Scientist: This nanobody covers a mostly helical surface, edged by loops, on a VRR-NUC domain-containing protein from Pseudomonadota.

The target is: MENIVKLIEQTAVPGTVIPKPKARGDFIVKGWGRRRGERALVYKIPNHNDERKPYEKGITESEWVAAHNRLNEAGDVTREWFRCALTQCNAEGSCNFTTIGGVFELLGAARYAERGTYVKV

The starting nanobody is: QVQLQESGGGLVQPGGSLRLSCSASGSIYRINLMGWYRQALGKQRELVANILLSGRTSYIDSVKGRFTISRDNAKNMVYLQMNSLKPEDTAVYFCNAFININPDRFDLEEYWGQGTQVTVSS

How do they meet?

Colleague: All three CDRs reach the target's N-terminal helix, which displays Asn3, Ile4, Lys6, Leu7, Gln10 and Thr11. CDR3 also reaches target His68, Asn72 and Ala109. Numbering is sequential along each chain, not an antibody scheme. Every structure and change in binding here is computed, not measured.

Scientist: What happens with Y29V+R56W+F106K in the binder?

Colleague: That mutant is a far poorer predicted binder than the start. Originally, Tyr29 has no lasting contact, Arg56 hydrogen-bonds to target Thr16, and Phe106 in CDR3 rests against target Ile4, Leu7 and Ala109. Lysine probably suits that nonpolar patch badly, but the mutant cannot be placed reliably, and no substitution is isolated.

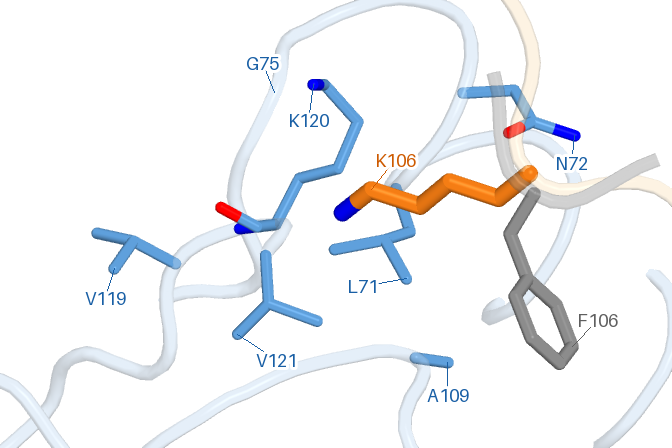
F106K is laid onto the earlier pose near target Leu71, Asn72 and Ala109, with the old side chain gray, the new one orange and target residues blue. Dashes in these pictures mark polar contacts in a single prediction; only those that persist from model to model count as bonds in the text.

Scientist: And E109H, in CDR3?

Colleague: It is predicted to be harmful, so the start remains the running best. Binder Glu109 only grazes target Asn3, and the mutant's placement is uncertain, so contacts don't explain the loss.

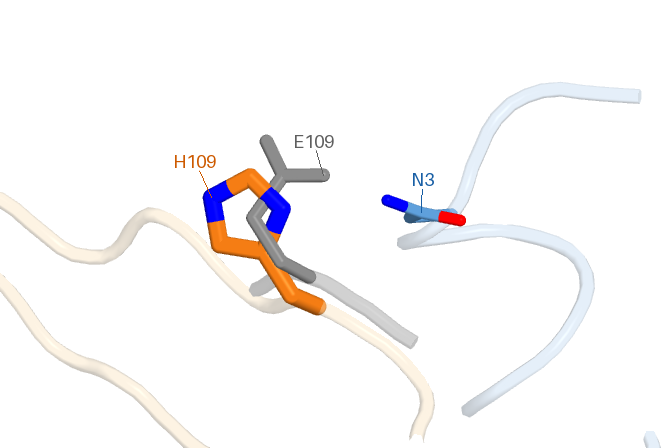
E109H is shown beside target Asn3.

Scientist: What about N50L+L52V+F106T?

Colleague: The modelled interface deteriorates sharply, leaving no dependable binding geometry. In the starting CDR2, Asn50 brushes target Gln10 and Leu52 leans on Thr11. Shrinking both Leu52 and Phe106 plausibly sacrifices nonpolar contact, though the effects can't be separated.

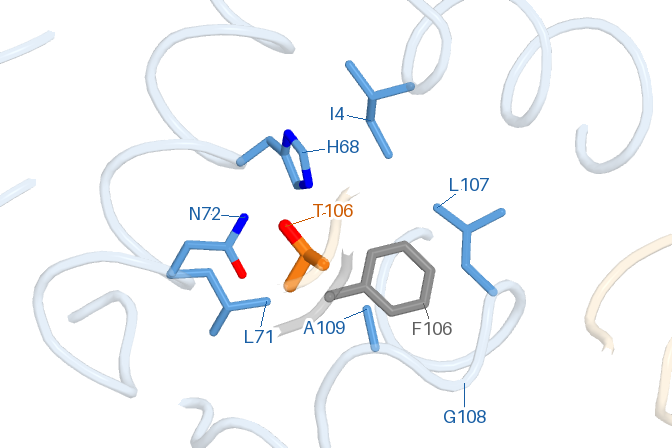
F106T is laid onto the earlier pose among target Ile4, His68, Asn72 and Ala109.

Scientist: How does Y29D+F106V+L108P fare?

Colleague: It is predicted to be severely damaging, and its new contacts are unclear. Binder Leu108 originally touches target Leu7 and hydrogen-bonds through its backbone to Asn3. Proline restricts the backbone and lacks an amide hydrogen, so it could disturb that arrangement. Losing the Phe106 ring or adding a charge at 29 may also contribute.

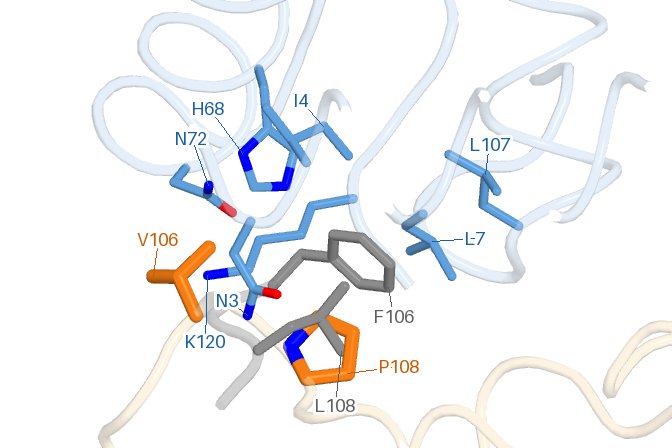
F106V and L108P appear with target Asn3, Ile4, Leu7 and His68.

Scientist: What does F106W do alone?

Colleague: It gives a poorer predicted binder. Besides its nonpolar contacts, Phe106 makes backbone hydrogen bonds to target His68 and Asn72. The mutant has no trustworthy placement, but I infer that shape matters here, since another aromatic ring falls short.

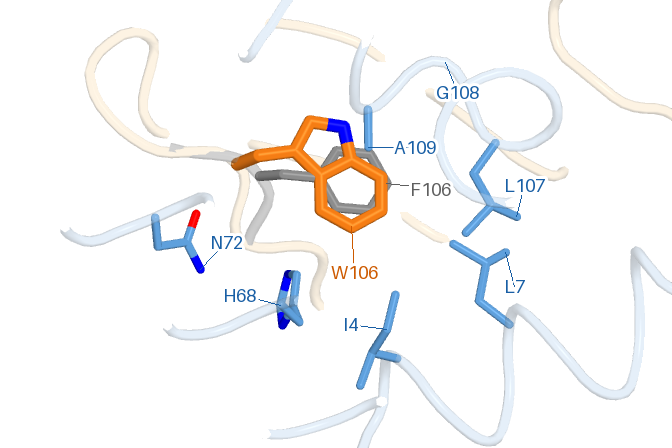
F106W is shown among target Ile4, Leu7, His68 and Asn72.

Scientist: And next door, R105P?

Colleague: That is predicted to be very harmful. Binder Arg105 lies against target Asn72, whereas the mutant's position is unresolved. Proline may both remove that contact and bend CDR3 just before Phe106.

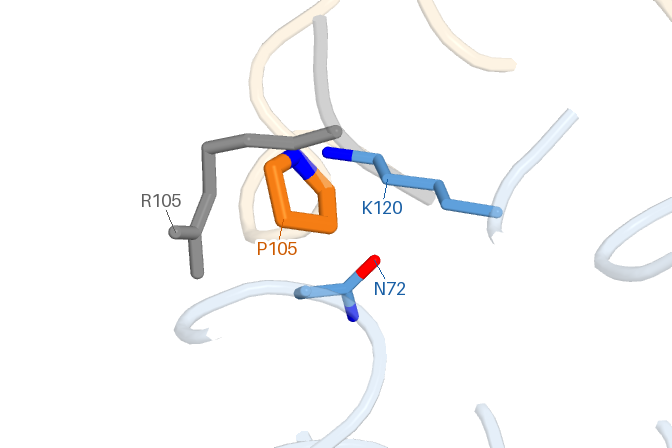
R105P appears with target Asn72 and Lys120.

Scientist: What about R56N, in CDR2?

Colleague: It is predicted to be tolerated, with no real gain, so the start stays the running best. Arginine lies against target Thr16 and hydrogen-bonds to it, while asparagine keeps no regular contact. That interaction apparently contributes little.

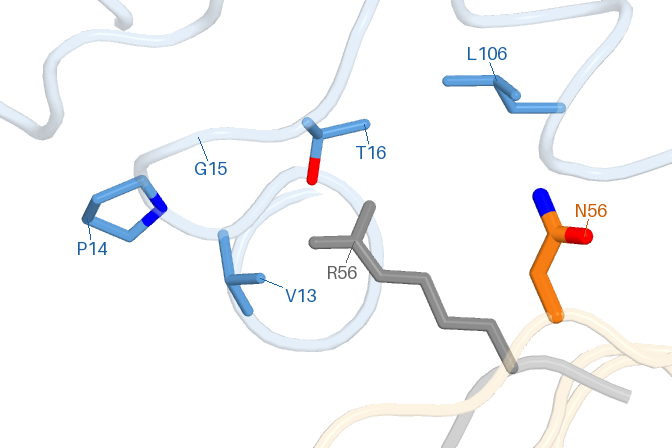
R56N is shown near target Val13, Pro14, Gly15 and Thr16.

Scientist: How about L33Y+D107L+L108V?

Colleague: This is a much poorer predicted binder, with no reliable placement. In the start, Leu33 in CDR1 meets target Leu7 and Gln10, Asp107 hydrogen-bonds to target Asn72, and Leu108 touches target Leu7. Tyrosine might crowd the helix, and leucine's side chain cannot hydrogen-bond, but this mutant alone can't assign blame.

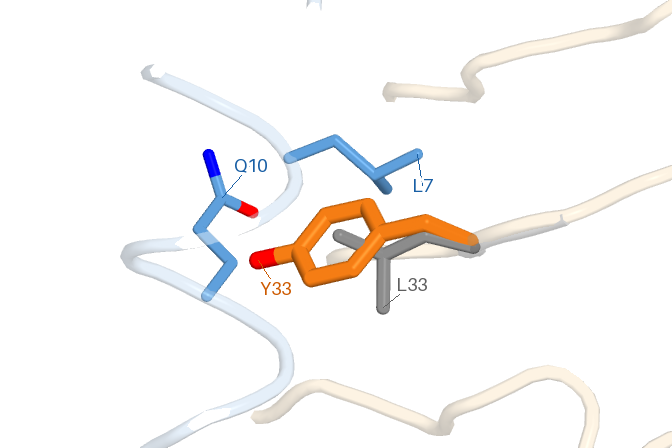
L33Y is laid onto the earlier pose beside target Leu7 and Gln10.

Scientist: What follows from P103N?

Colleague: The modelled interface deteriorates greatly. Binder Pro103 only skims target Lys120, and the mutant's geometry is uncertain, so direct contacts offer no explanation. Perhaps proline's rigidity holds CDR3 in shape.

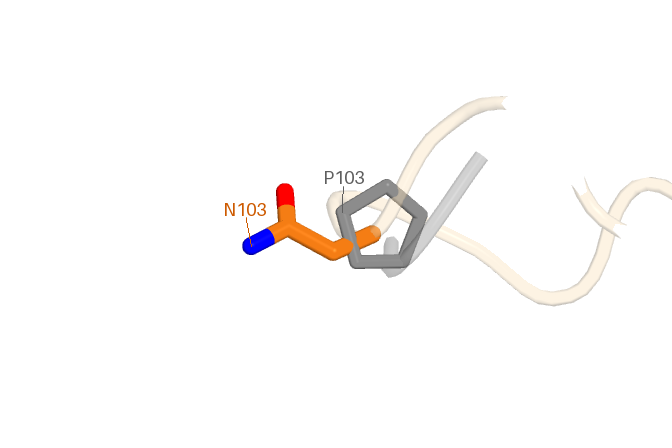
P103N is shown with no target residue close enough to draw.

Scientist: And N32V, in CDR1?

Colleague: It is predicted to be highly advantageous and becomes the running best. Asparagine hydrogen-bonds to the backbone of target Leu107, whereas valine nestles against Leu7. Binder Leu33 also gains contact with target Thr11, and Phe98 and Leu108 settle against target Asn3. A small nonpolar side chain seems to suit this leucine surface, perhaps seating the binder more closely along the helix.

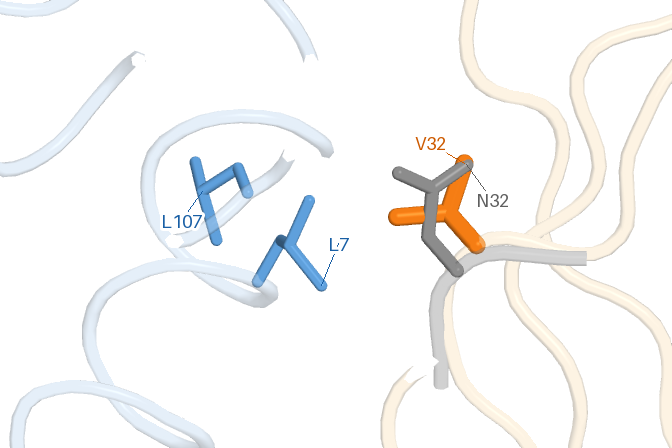
N32V appears with target Leu7 and Leu107.

Scientist: On that background, what does L108V do?

Colleague: The modelled interface improves, and the substitution is carried forward. Valine keeps the backbone hydrogen bond to target Asn3 and still touches Asn3 and Leu7, but gives up Ile4. Meanwhile, binder Phe106 gains contact with target Ile4 and Leu107, and Glu109 hydrogen-bonds to target Asn3, although the recently gained Leu33 and Phe98 contacts lapse. The shorter side chain may let Phe106 settle. L108V also belongs to the earlier L33Y+D107L+L108V mutant, so a combination's result needn't apply to each member.

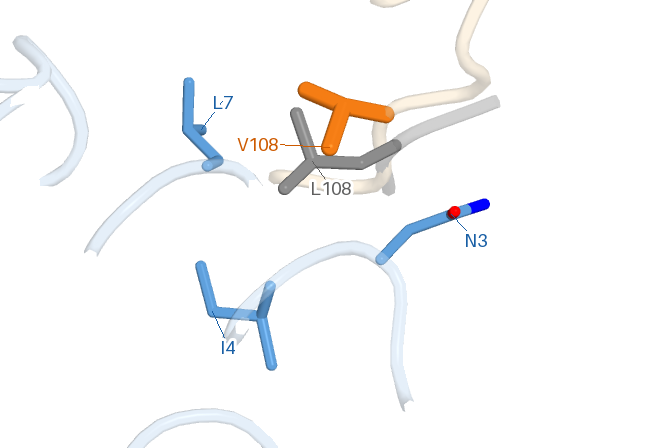
L108V is shown beside target Asn3, Ile4 and Leu7.

Scientist: What about L53R+F98W+I101L?

Colleague: Together they are predicted to be helpful, and all three join the running best. In CDR3, Phe98 lies across target Lys6, Leu7 and Gln10. Tryptophan keeps those contacts, reaches Asn3 and hydrogen-bonds to Gln10, which fits its larger ring and NH donor. Binder positions 53 and 101 have no persistent target contact before or after. Trp98 is therefore the likeliest contributor, but no mutant isolates it. Binder Val108 loses its packing against target Asn3.

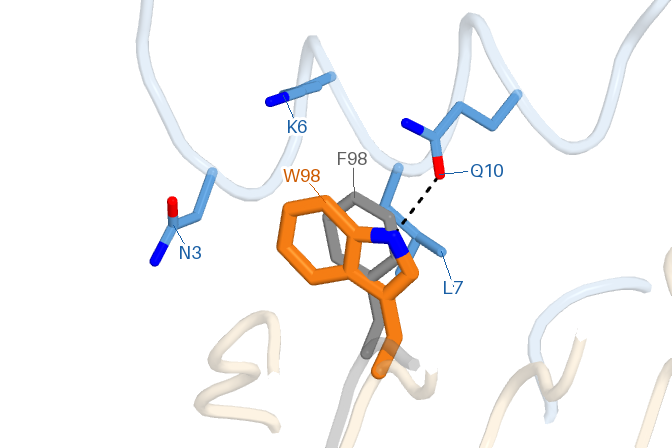
F98W appears with target Asn3, Lys6, Leu7 and Gln10.

Scientist: How does R56K+F106W+D107P compare?

Colleague: It is a far poorer predicted binder than the running best. Lys56, like the arginine, makes only glancing contact. Trp106 keeps the backbone hydrogen bonds but trades packing against target Ile4 for His68. Pro107 loses aspartate's hydrogen bond to target Asn72, and binder Arg105 loses its contact there too. A loosened hold on Asn72 may add to the cost of tryptophan, though their shares are unknown.

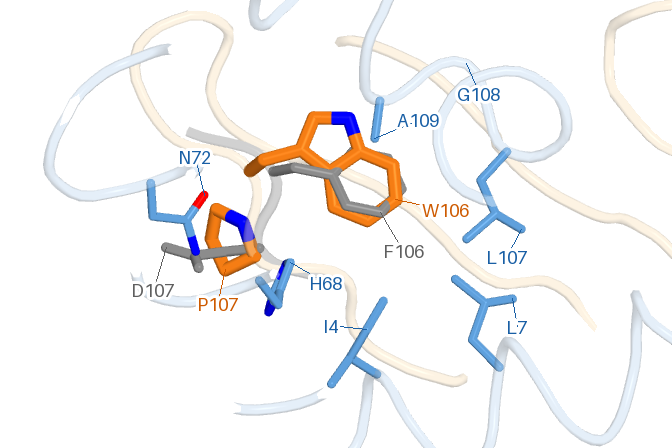
F106W and D107P are shown among target Ile4, Leu7, His68 and Asn72.

Scientist: And R56S?

Colleague: It is predicted to be harmless but offers no advantage, so arginine stays. In the running best, Arg56 merely brushes target Thr16, and serine has no consistent contact. As with asparagine, little seems to be at stake.

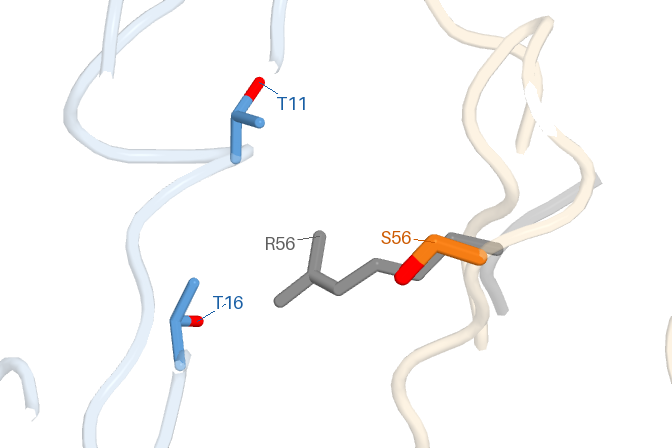
R56S appears near target Thr11 and Thr16.

Scientist: What does D104G do, in CDR3?

Colleague: The modelled interface is essentially unchanged, and the substitution isn't kept. Aspartate and glycine both only graze target Lys120, suggesting that the opposite charges add little.

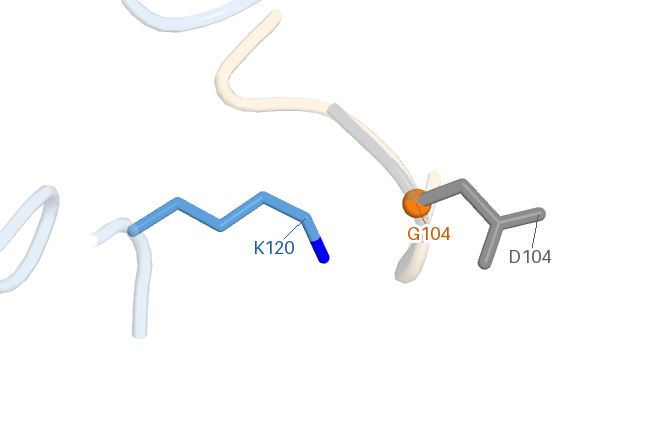
D104G is shown near target Lys120.

Scientist: Which design is best overall?

Colleague: The one carrying N32V+L53R+F98W+I101L+L108V. It is a far better predicted binder than the start, and its interface is modelled with confidence.

Its sequence is: QVQLQESGGGLVQPGGSLRLSCSASGSIYRIVLMGWYRQALGKQRELVANILRSGRTSYIDSVKGRFTISRDNAKNMVYLQMNSLKPEDTAVYFCNAWINLNPDRFDVEEYWGQGTQVTVSS

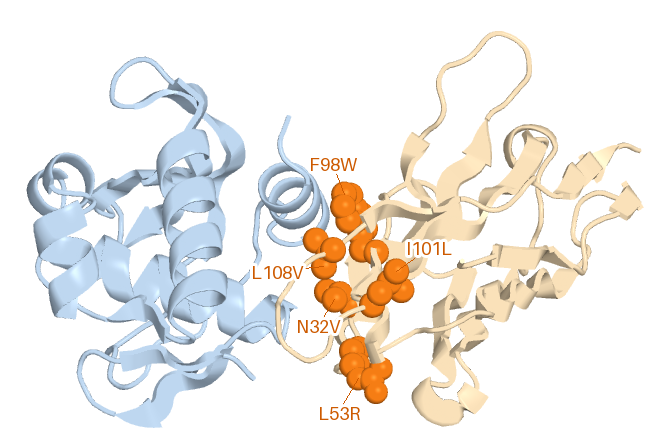
The whole final complex shows the target in pale blue, the binder in pale orange and the side chains that differ from the start as orange spheres.

Scientist: So what does this target want from a binder?

Colleague: The predictions favor nonpolar cover around target Leu7, supplied by binder Val32, Leu33, Trp98, Phe106 and Val108. Size matters: they prefer compact valine at 32 and 108, and phenylalanine over tryptophan at 106. Tryptophan appears to suit 98, although its support comes from a combined mutant. Binder Leu52 extends the cover to target Thr11 and Leu106.

Polar contacts surround that core. Binder Trp98 and framework Tyr37 hydrogen-bond to target Gln10, and Asn50 to its backbone. Binder Asp107 bonds to target Asn72, and Glu110 forms a salt bridge with target Lys6. The CDR3 backbone holds target Asn3, His68 and Asn72.

The predictions also favor keeping binder Pro103, Arg105 and Glu109, while position 56 accepts asparagine or serine and 104 accepts glycine. They argue against proline at 105 and, less conclusively, at 107 or 108, and every mutant that replaces Phe106 is a poorer predicted binder.